The target is a bacterial YjbQ family protein.

Target sequence: MLKRIPIQTTRREEARDITDEVQGAVAESGTREGFVIIYIPHDAAAVSIHRALGEANAPKLDQILDAVNPDRETPEYTKAAFVAPTEVGVVEHGRMVLGDDQRVYFYEFDGPQERAVYVYVGT

Starting binder sequence: MDEEEEAIFEALEKIDGDDDDDDSLIILLEMLANSLIRMKFIRGVSPNDPAFRQAKKILKVLIRFIKKYFKTEESEEIVKSGEEILEELDD

Predicted structure:
């Protein structure tokens, strides 16, 4: 099953927890055991699985990425390359398997934009 | 440490003064380590690829920064894992 999740970003750079949207897509598929692919078809956006960003941590992560990225010409593309266009997960009991502290994050590096997140659930 | 690595390290020192900053740097380290592994071993990018070279340099600096300033059992495990990944990237 393939689902396209539209995301309207509102800032130049933002991180958004999309875990509930992904789990919703997995549940909608009716797949109990299998895999999920999360794909971002945009060169200035990305996806990552990591621990939850607290309200204080999200702005600090943006500052850190700016400080460590020397690319002054196309910083948005370099930042997206640091992250990744794809994440893969395992489906068990009708849900994507995630650790207690793991969330799925969508990253925007050149917003505001209309973006798409593709979620594919298969066996 | 070369001049670019020193500049990154100093930039991190200027930002880092908050009790919550552990998670931000740890997240970036894990993100870069995973990205570097995928670049080299799955996508087969050149060692001279600009994003690969820069991400590797940033990872080295993050490991050193966390090792210097973070003194938790979790941070020690993350540093060890990061160092092992750097060794794999050099092969």
């Amino acid at each position: 099953m393939l689902k396209r999740i539209p995301i309207q970003t509102t800032r130049r750079e933002e991180a958004r927890d999309i875990t509930d949207e992904v789990q919703g897509a997995v549940a909608e598929s009716g797949t109990r055991e299998g895999f999920v692919i999360i794909y971002i078809p945009h060169d200035a956006a990305a996806v990552s699985i990591h621990r939850a960003l607290g309200e204080a941590n999200a702005p600090k992560l943006d500052q850190i990425l700016d400080a460590v990225n020397p690319d002054r010409e196309t910083p948005e593309y370099t930042k997206a390359a640091f992250v990744a266009p794809t994440e893969v997960g395992v489906v068990e009991h009708g849900r994507m398997v995630l650790g207690d502290d793991q969330r799925v994050y969508f990253y925007e590096f050149d917003g505001p934009q209309e973006r798409a997140v593709y979620v594919y659930v298969g066996t | 440490m070369d001049e670019e690595e020193e500049a990154i390290f100093e930039a991190l020192e200027k930002i880092d003064g908050d009790d919550d900053d552990d998670d931000s740097l740890i997240i970036l380290l894990e993100m870069l380590a995973n990205s570097l592994i995928r670049m080299k071993f799955i996508r087969g990018v050149s060692p001279n690829d600009p994003a690969f070279r820069q991400a590797k340099k940033i990872l080295k600096v993050l490991i050193r920064f966390i090792k210097k300033y973070f003194k938790t059992e979790e941070s020690e495990e993350i540093v060890k894992s990061g160092e092992e990944i750097l060794e794999e990237l050099d092969d």

All structures and binding effects described here are computed predictions, not measurements.

## Trial 1: L12F, Q54A and I58L

Binder L12, in helix 1, rests against target I64. In helix 3, Q54 meets target P70, and I58 meets target V68 and F82. Mutating all three gives a predicted loss, and the starting design stays.

The variant cannot be placed reliably on the target. Reshaping several packing residues at once may spoil the fit, but no single mutation can be blamed.

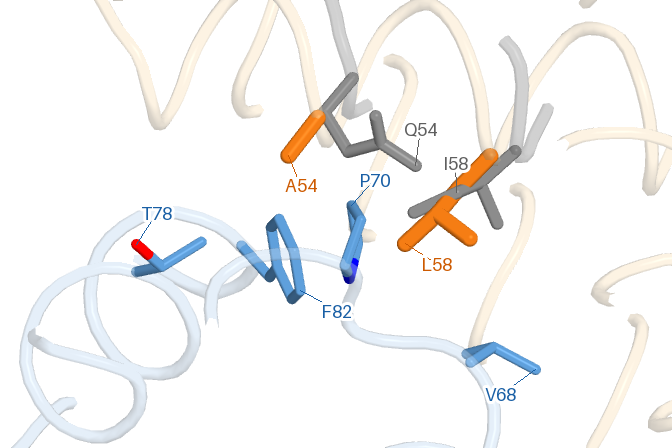
I58L and Q54A near target V68, P70, T78 and F82, with old side chains in gray, new ones in orange and target residues in blue. Dashes in these pictures mark polar contacts in a single prediction; the discussion ignores those that don't recur across predictions.

## Trial 2: D20I, D21E and M31L

In a binder loop, D20 grazes target N57 and D21 forms a salt bridge with target K60. M31, in helix 2, lies against target V83 and Y107. The combination is predicted to be deleterious and is dropped.

Its binding mode is uncertain, so the contacts cannot show whether the loop changes or the leucine are responsible.

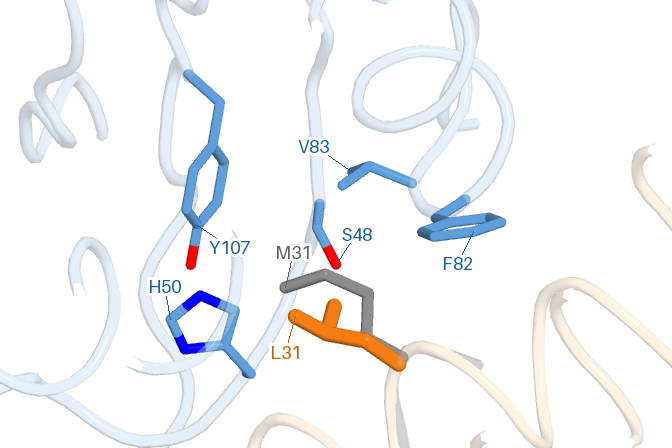
M31L beside target S48, H50, F82, V83 and Y107.

## Trial 3: D16Y

The binder's loop residue D16 also pairs with target K60. Replacing it with tyrosine is predicted to be neutral, and the starting design is retained.

Y16 lies against target K60 and I64. Binder D21 lets go of the lysine while D19 takes up a salt bridge to it, suggesting that the acidic residues of this loop can stand in for one another.

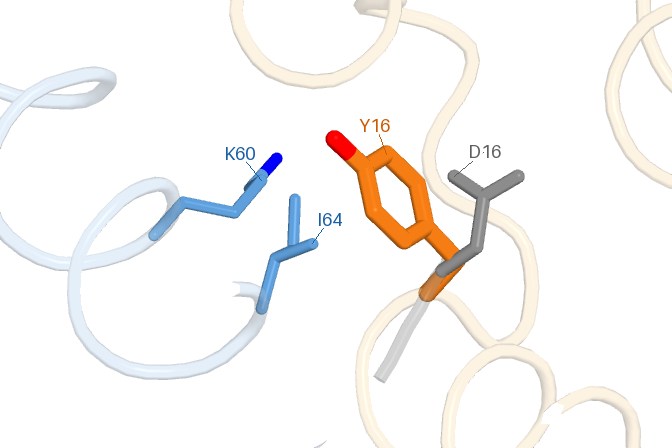
D16Y with target K60 and I64.

## Trial 4: S24A and R38K

Both positions are in binder helix 2. S24 hydrogen-bonds to the backbone of target N57, while R38 only brushes target V83, A84 and E87. Predicted affinity is higher with the pair, and this becomes the best design so far.

A24 nestles against target N57, K60 and L61. K38 forms a salt bridge with target E87 and a hydrogen bond to the backbone of T86. A methyl group plausibly suits the partly nonpolar site, and the lysine finds polar partners that arginine did not engage, so either mutation could be the source of the gain.

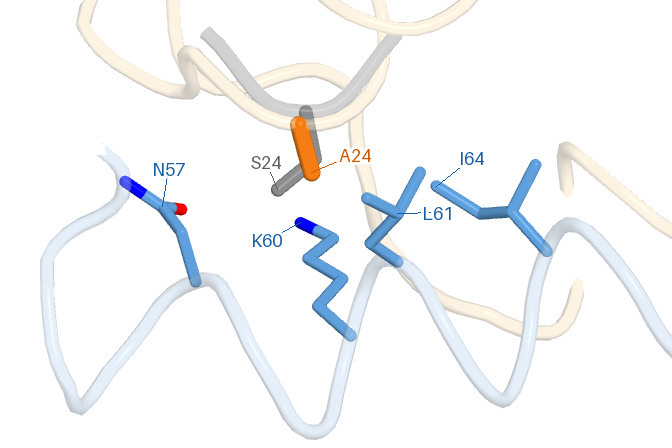
S24A among target N57, K60, L61 and I64.

## Trial 5: L12E and L32M

Binder L12 contacts target I64, and L32, in helix 2, contacts target F82. The double mutant is inferior by the score to the best design so far and is set aside.

M32 still reaches F82, but E12 makes no lasting contact, and nearby binder I8 loses target V68. A charge beside this hydrophobic patch probably loosens helix 1, although the methionine may contribute too.

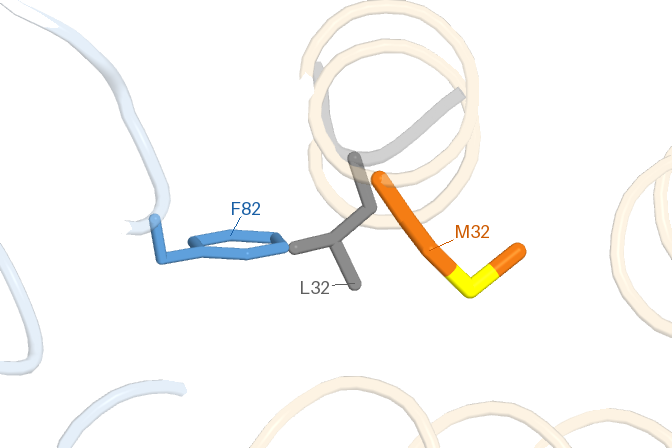
L32M next to target F82.

## Trial 6: E4V, A24E and Q54M

Binder E4, in helix 1, skims target P70. A24 sits against target N57, K60 and L61, and Q54 now touches both P70 and F82 of the target. These mutations bring a predicted loss and are not kept.

V4 has no persistent partner, and M54 keeps only P70. E24 retains alanine's neighbors without forming a salt bridge to K60, while adjacent binder D23 loses its bridge to target R51. Glutamate may be too large and polar here, though its effect is not isolated.

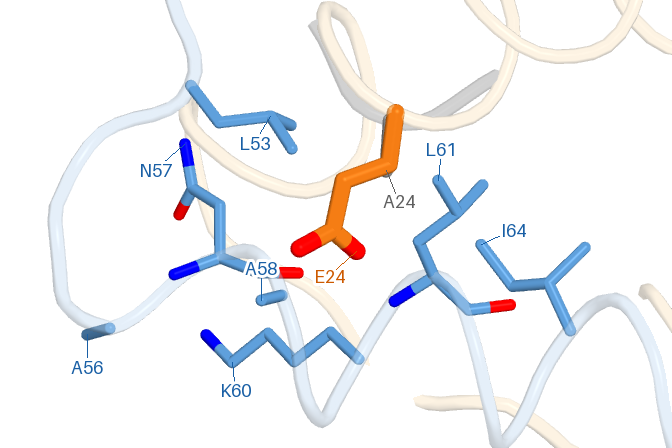
A24E with target L53, A56, N57, A58, K60, L61 and I64.

## Trial 7: I27L and E30A

In binder helix 2, I27 fits against target H50, R51 and L53, and E30 forms a salt bridge with that same arginine. Predicted affinity is much lower for the variant, which is discarded.

No dependable complex emerges. The pair removes a charged partner of R51 and moves the branch point of the side chain beside it, and either change could account for the result.

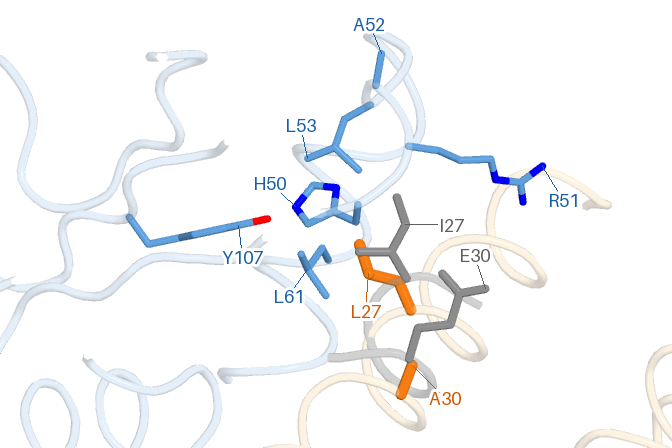
I27L and E30A near target H50, R51, A52, L53, L61 and Y107.

## Trial 8: I26L and M31I

Also in binder helix 2, I26 lightly touches target R51, while M31 contacts target V83 and Y107. Together the mutations are predicted to be beneficial, and both are carried forward.

L26 remains marginal, whereas I31 settles against target H50 and V83, and binder L28 gains target L61. This comes despite lost contacts between binder L12 and target I64 and between binder D23 and target R51. Isoleucine may fit position 31 more snugly than flexible methionine, and leucine at 26 may favor the helix.

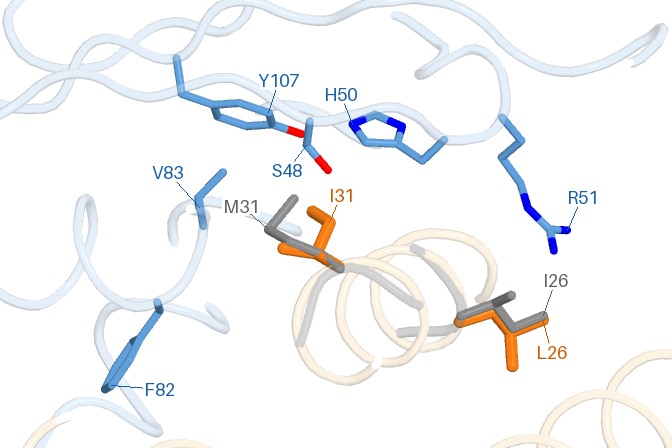
M31I and I26L with target S48, H50, R51, F82, V83 and Y107.

## Trial 9: M39Y

Binder M39, in helix 2, makes only glancing contact with target A81. Tyrosine leaves predicted affinity essentially unchanged and is not adopted.

Y39 leans on target A81 and A84 and hydrogen-bonds to the backbone of A81. The added contacts do not explain the flat result, though the cost of stripping water from polar groups may offset them.

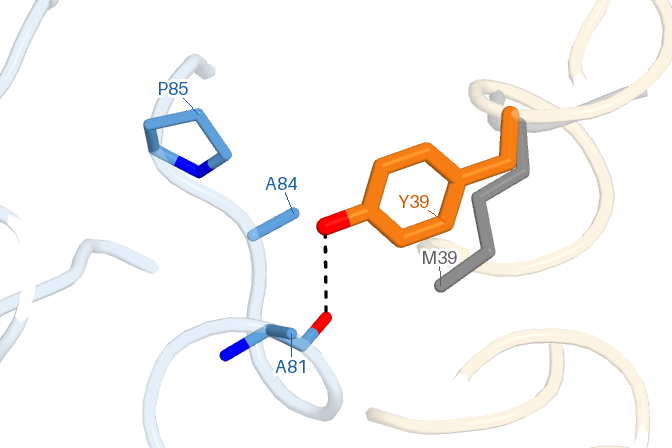
M39Y beside target A81, A84 and P85.

## Trial 10: I27W

This mutation places tryptophan where binder I27 meets target H50, R51 and L53. The result is a large predicted loss, and isoleucine stays.

The variant has no well-defined position on the target. With only one residue changed, the likely explanation is that the site cannot accommodate a bulky indole ring.

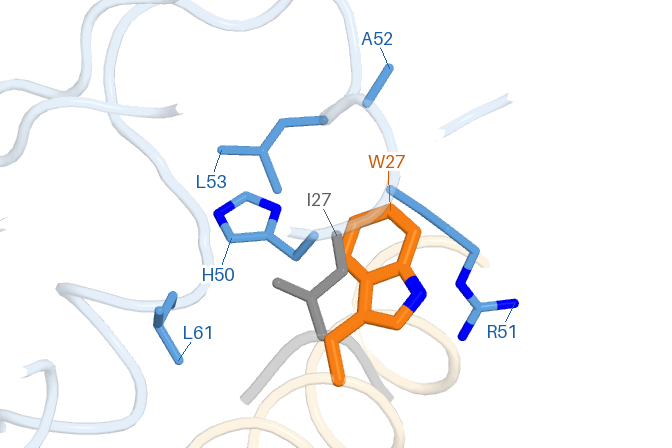
I27W among target H50, R51, A52, L53 and L61.

## Trial 11: A51I

Binder A51, in helix 3, scarcely reaches target A81 and F82. The isoleucine variant is superior by the score and becomes the best design so far.

I51 makes full contact with both residues, and binder S35 gains a hydrogen bond to the backbone of target V83. The larger aliphatic side chain appears to fill space that alanine left open beside the phenylalanine ring.

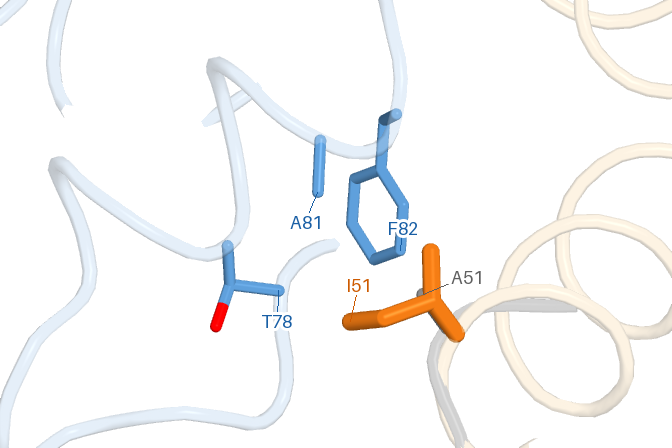
A51I against target T78, A81 and F82.

## Trial 12: Q54Y, E74D and I78V

Binder Q54 lies against target P70 and F82. In helix 4, E74 forms a salt bridge with target R51, which binder I78 just brushes. The set yields a predicted gain, and all three mutations are kept.

Each new residue retains its predecessor's partners. In addition, binder L26 and E30 close in on target R51, and binder I15 reaches target A67. An aromatic ring should suit a proline and phenylalanine surface, and shorter side chains in helix 4 may let the arginine settle better, but these contributions cannot be separated.

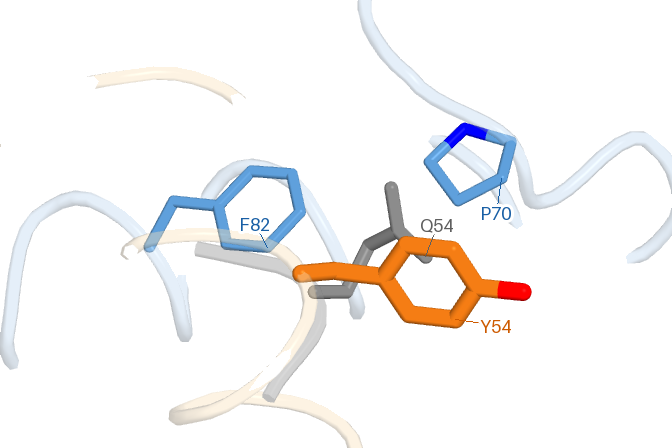
Q54Y with target P70 and F82.

## Trial 13: A11N, L32P and A55P

Binder A11, in helix 1, contacts target A67, while L32 in helix 2 and A55 in helix 3 both touch target F82. The mutations are predicted to be strongly deleterious and are rejected.

The modelled complex is unreliable. Proline lacks the backbone NH needed within a helix, so the prolines probably distort both helices that meet F82. Any effect of the asparagine is hidden.

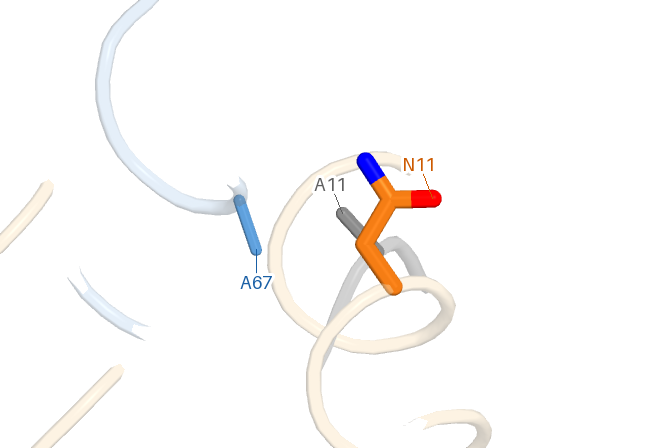
A11N next to target A67.

## Trial 14: D74F

Binder D74 holds a salt bridge to target R51. With phenylalanine in its place, predicted affinity is lower, so aspartate remains.

F74 still touches the arginine but cannot neutralize it. Binder D23, whose bridge to R51 had returned, loses it again, and binder L26 loses contact too. Since glutamate and aspartate both pair with R51 from this position, the negative charge seems to be what matters.

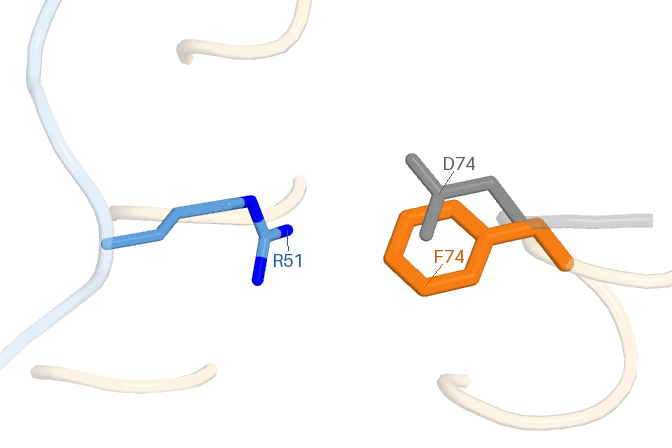
D74F beside target R51.

## Trial 15: I27V

Here binder I27, still against target H50, R51 and L53, is shortened by one carbon. The change is predicted to be neutral and is not taken up.

V27 preserves all of these contacts. Valine shares isoleucine's branching at the beta carbon, which leucine and tryptophan lack, so the site may prefer that compact shape. The evidence against leucine is weaker, because it was tried only with E30A.

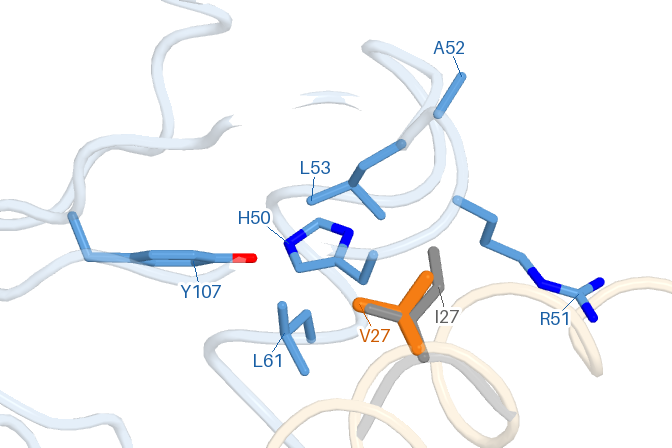
I27V with target H50, R51, A52, L53, L61 and Y107.

## Trial 16: D23N and I85V

Binder D23, in helix 2, forms a salt bridge with target R51, while I85, in helix 4, has no consistent target partner. The variant is about level by the score, and the best design so far stands.

N23 gives up the bridge and touches target N57, and V85 stays out of contact. The bridge may be dispensable because binder E30 and D74 also pair with the arginine.

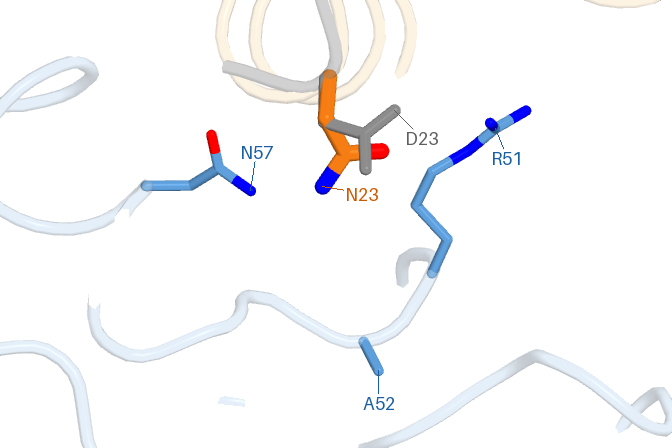
D23N near target R51, A52 and N57.

## The final design

The best design overall comes from trial 12 and carries S24A, I26L, M31I, R38K, A51I, Q54Y, E74D and I78V. Its interface is modelled with confidence, and its predicted affinity is far higher than that of the starting design.

Final binder sequence: MDEEEEAIFEALEKIDGDDDDDDALLILLEILANSLIKMKFIRGVSPNDPIFRYAKKILKVLIRFIKKYFKTEDSEEVVKSGEEILEELDD

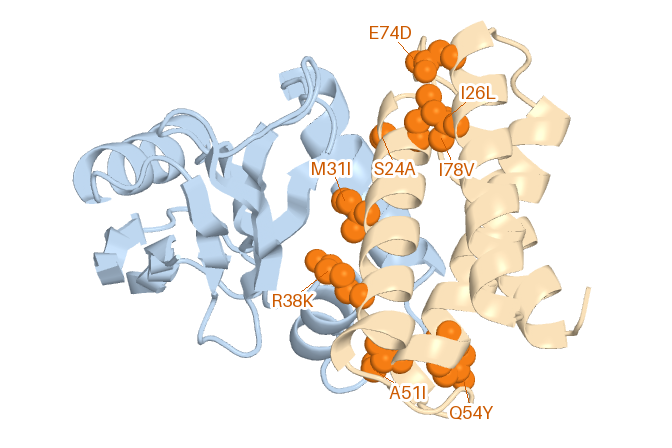
The final complex, with the target in pale blue, the binder in pale orange and side chains that differ from the start as orange spheres.

The predictions favor close nonpolar packing around target F82, supplied by binder L32, I51, Y54, A55 and I58, with the clearest evidence for isoleucine over alanine at 51. Binder I8, A11, L12, I15, L25 and L28 cover the hydrophobic face of the target helix running from L61 to V68. Near target H50, the favored residues are isoleucine or valine at binder position 27 and, less certainly, isoleucine at 31. Small alanine appears to suit binder position 24.

On the polar side, the predictions favor acids at binder position 74 and probably 30 for target R51, an acidic loop near target K60, and lysine at 38 for target E87. Binder S35 adds hydrogen bonds to the target backbone. They argue against a bulky ring at binder position 27 and against replacing the acid at 74 with phenylalanine. From combined mutations, they also caution against glutamate at 12 or 24 and proline within the interface helices.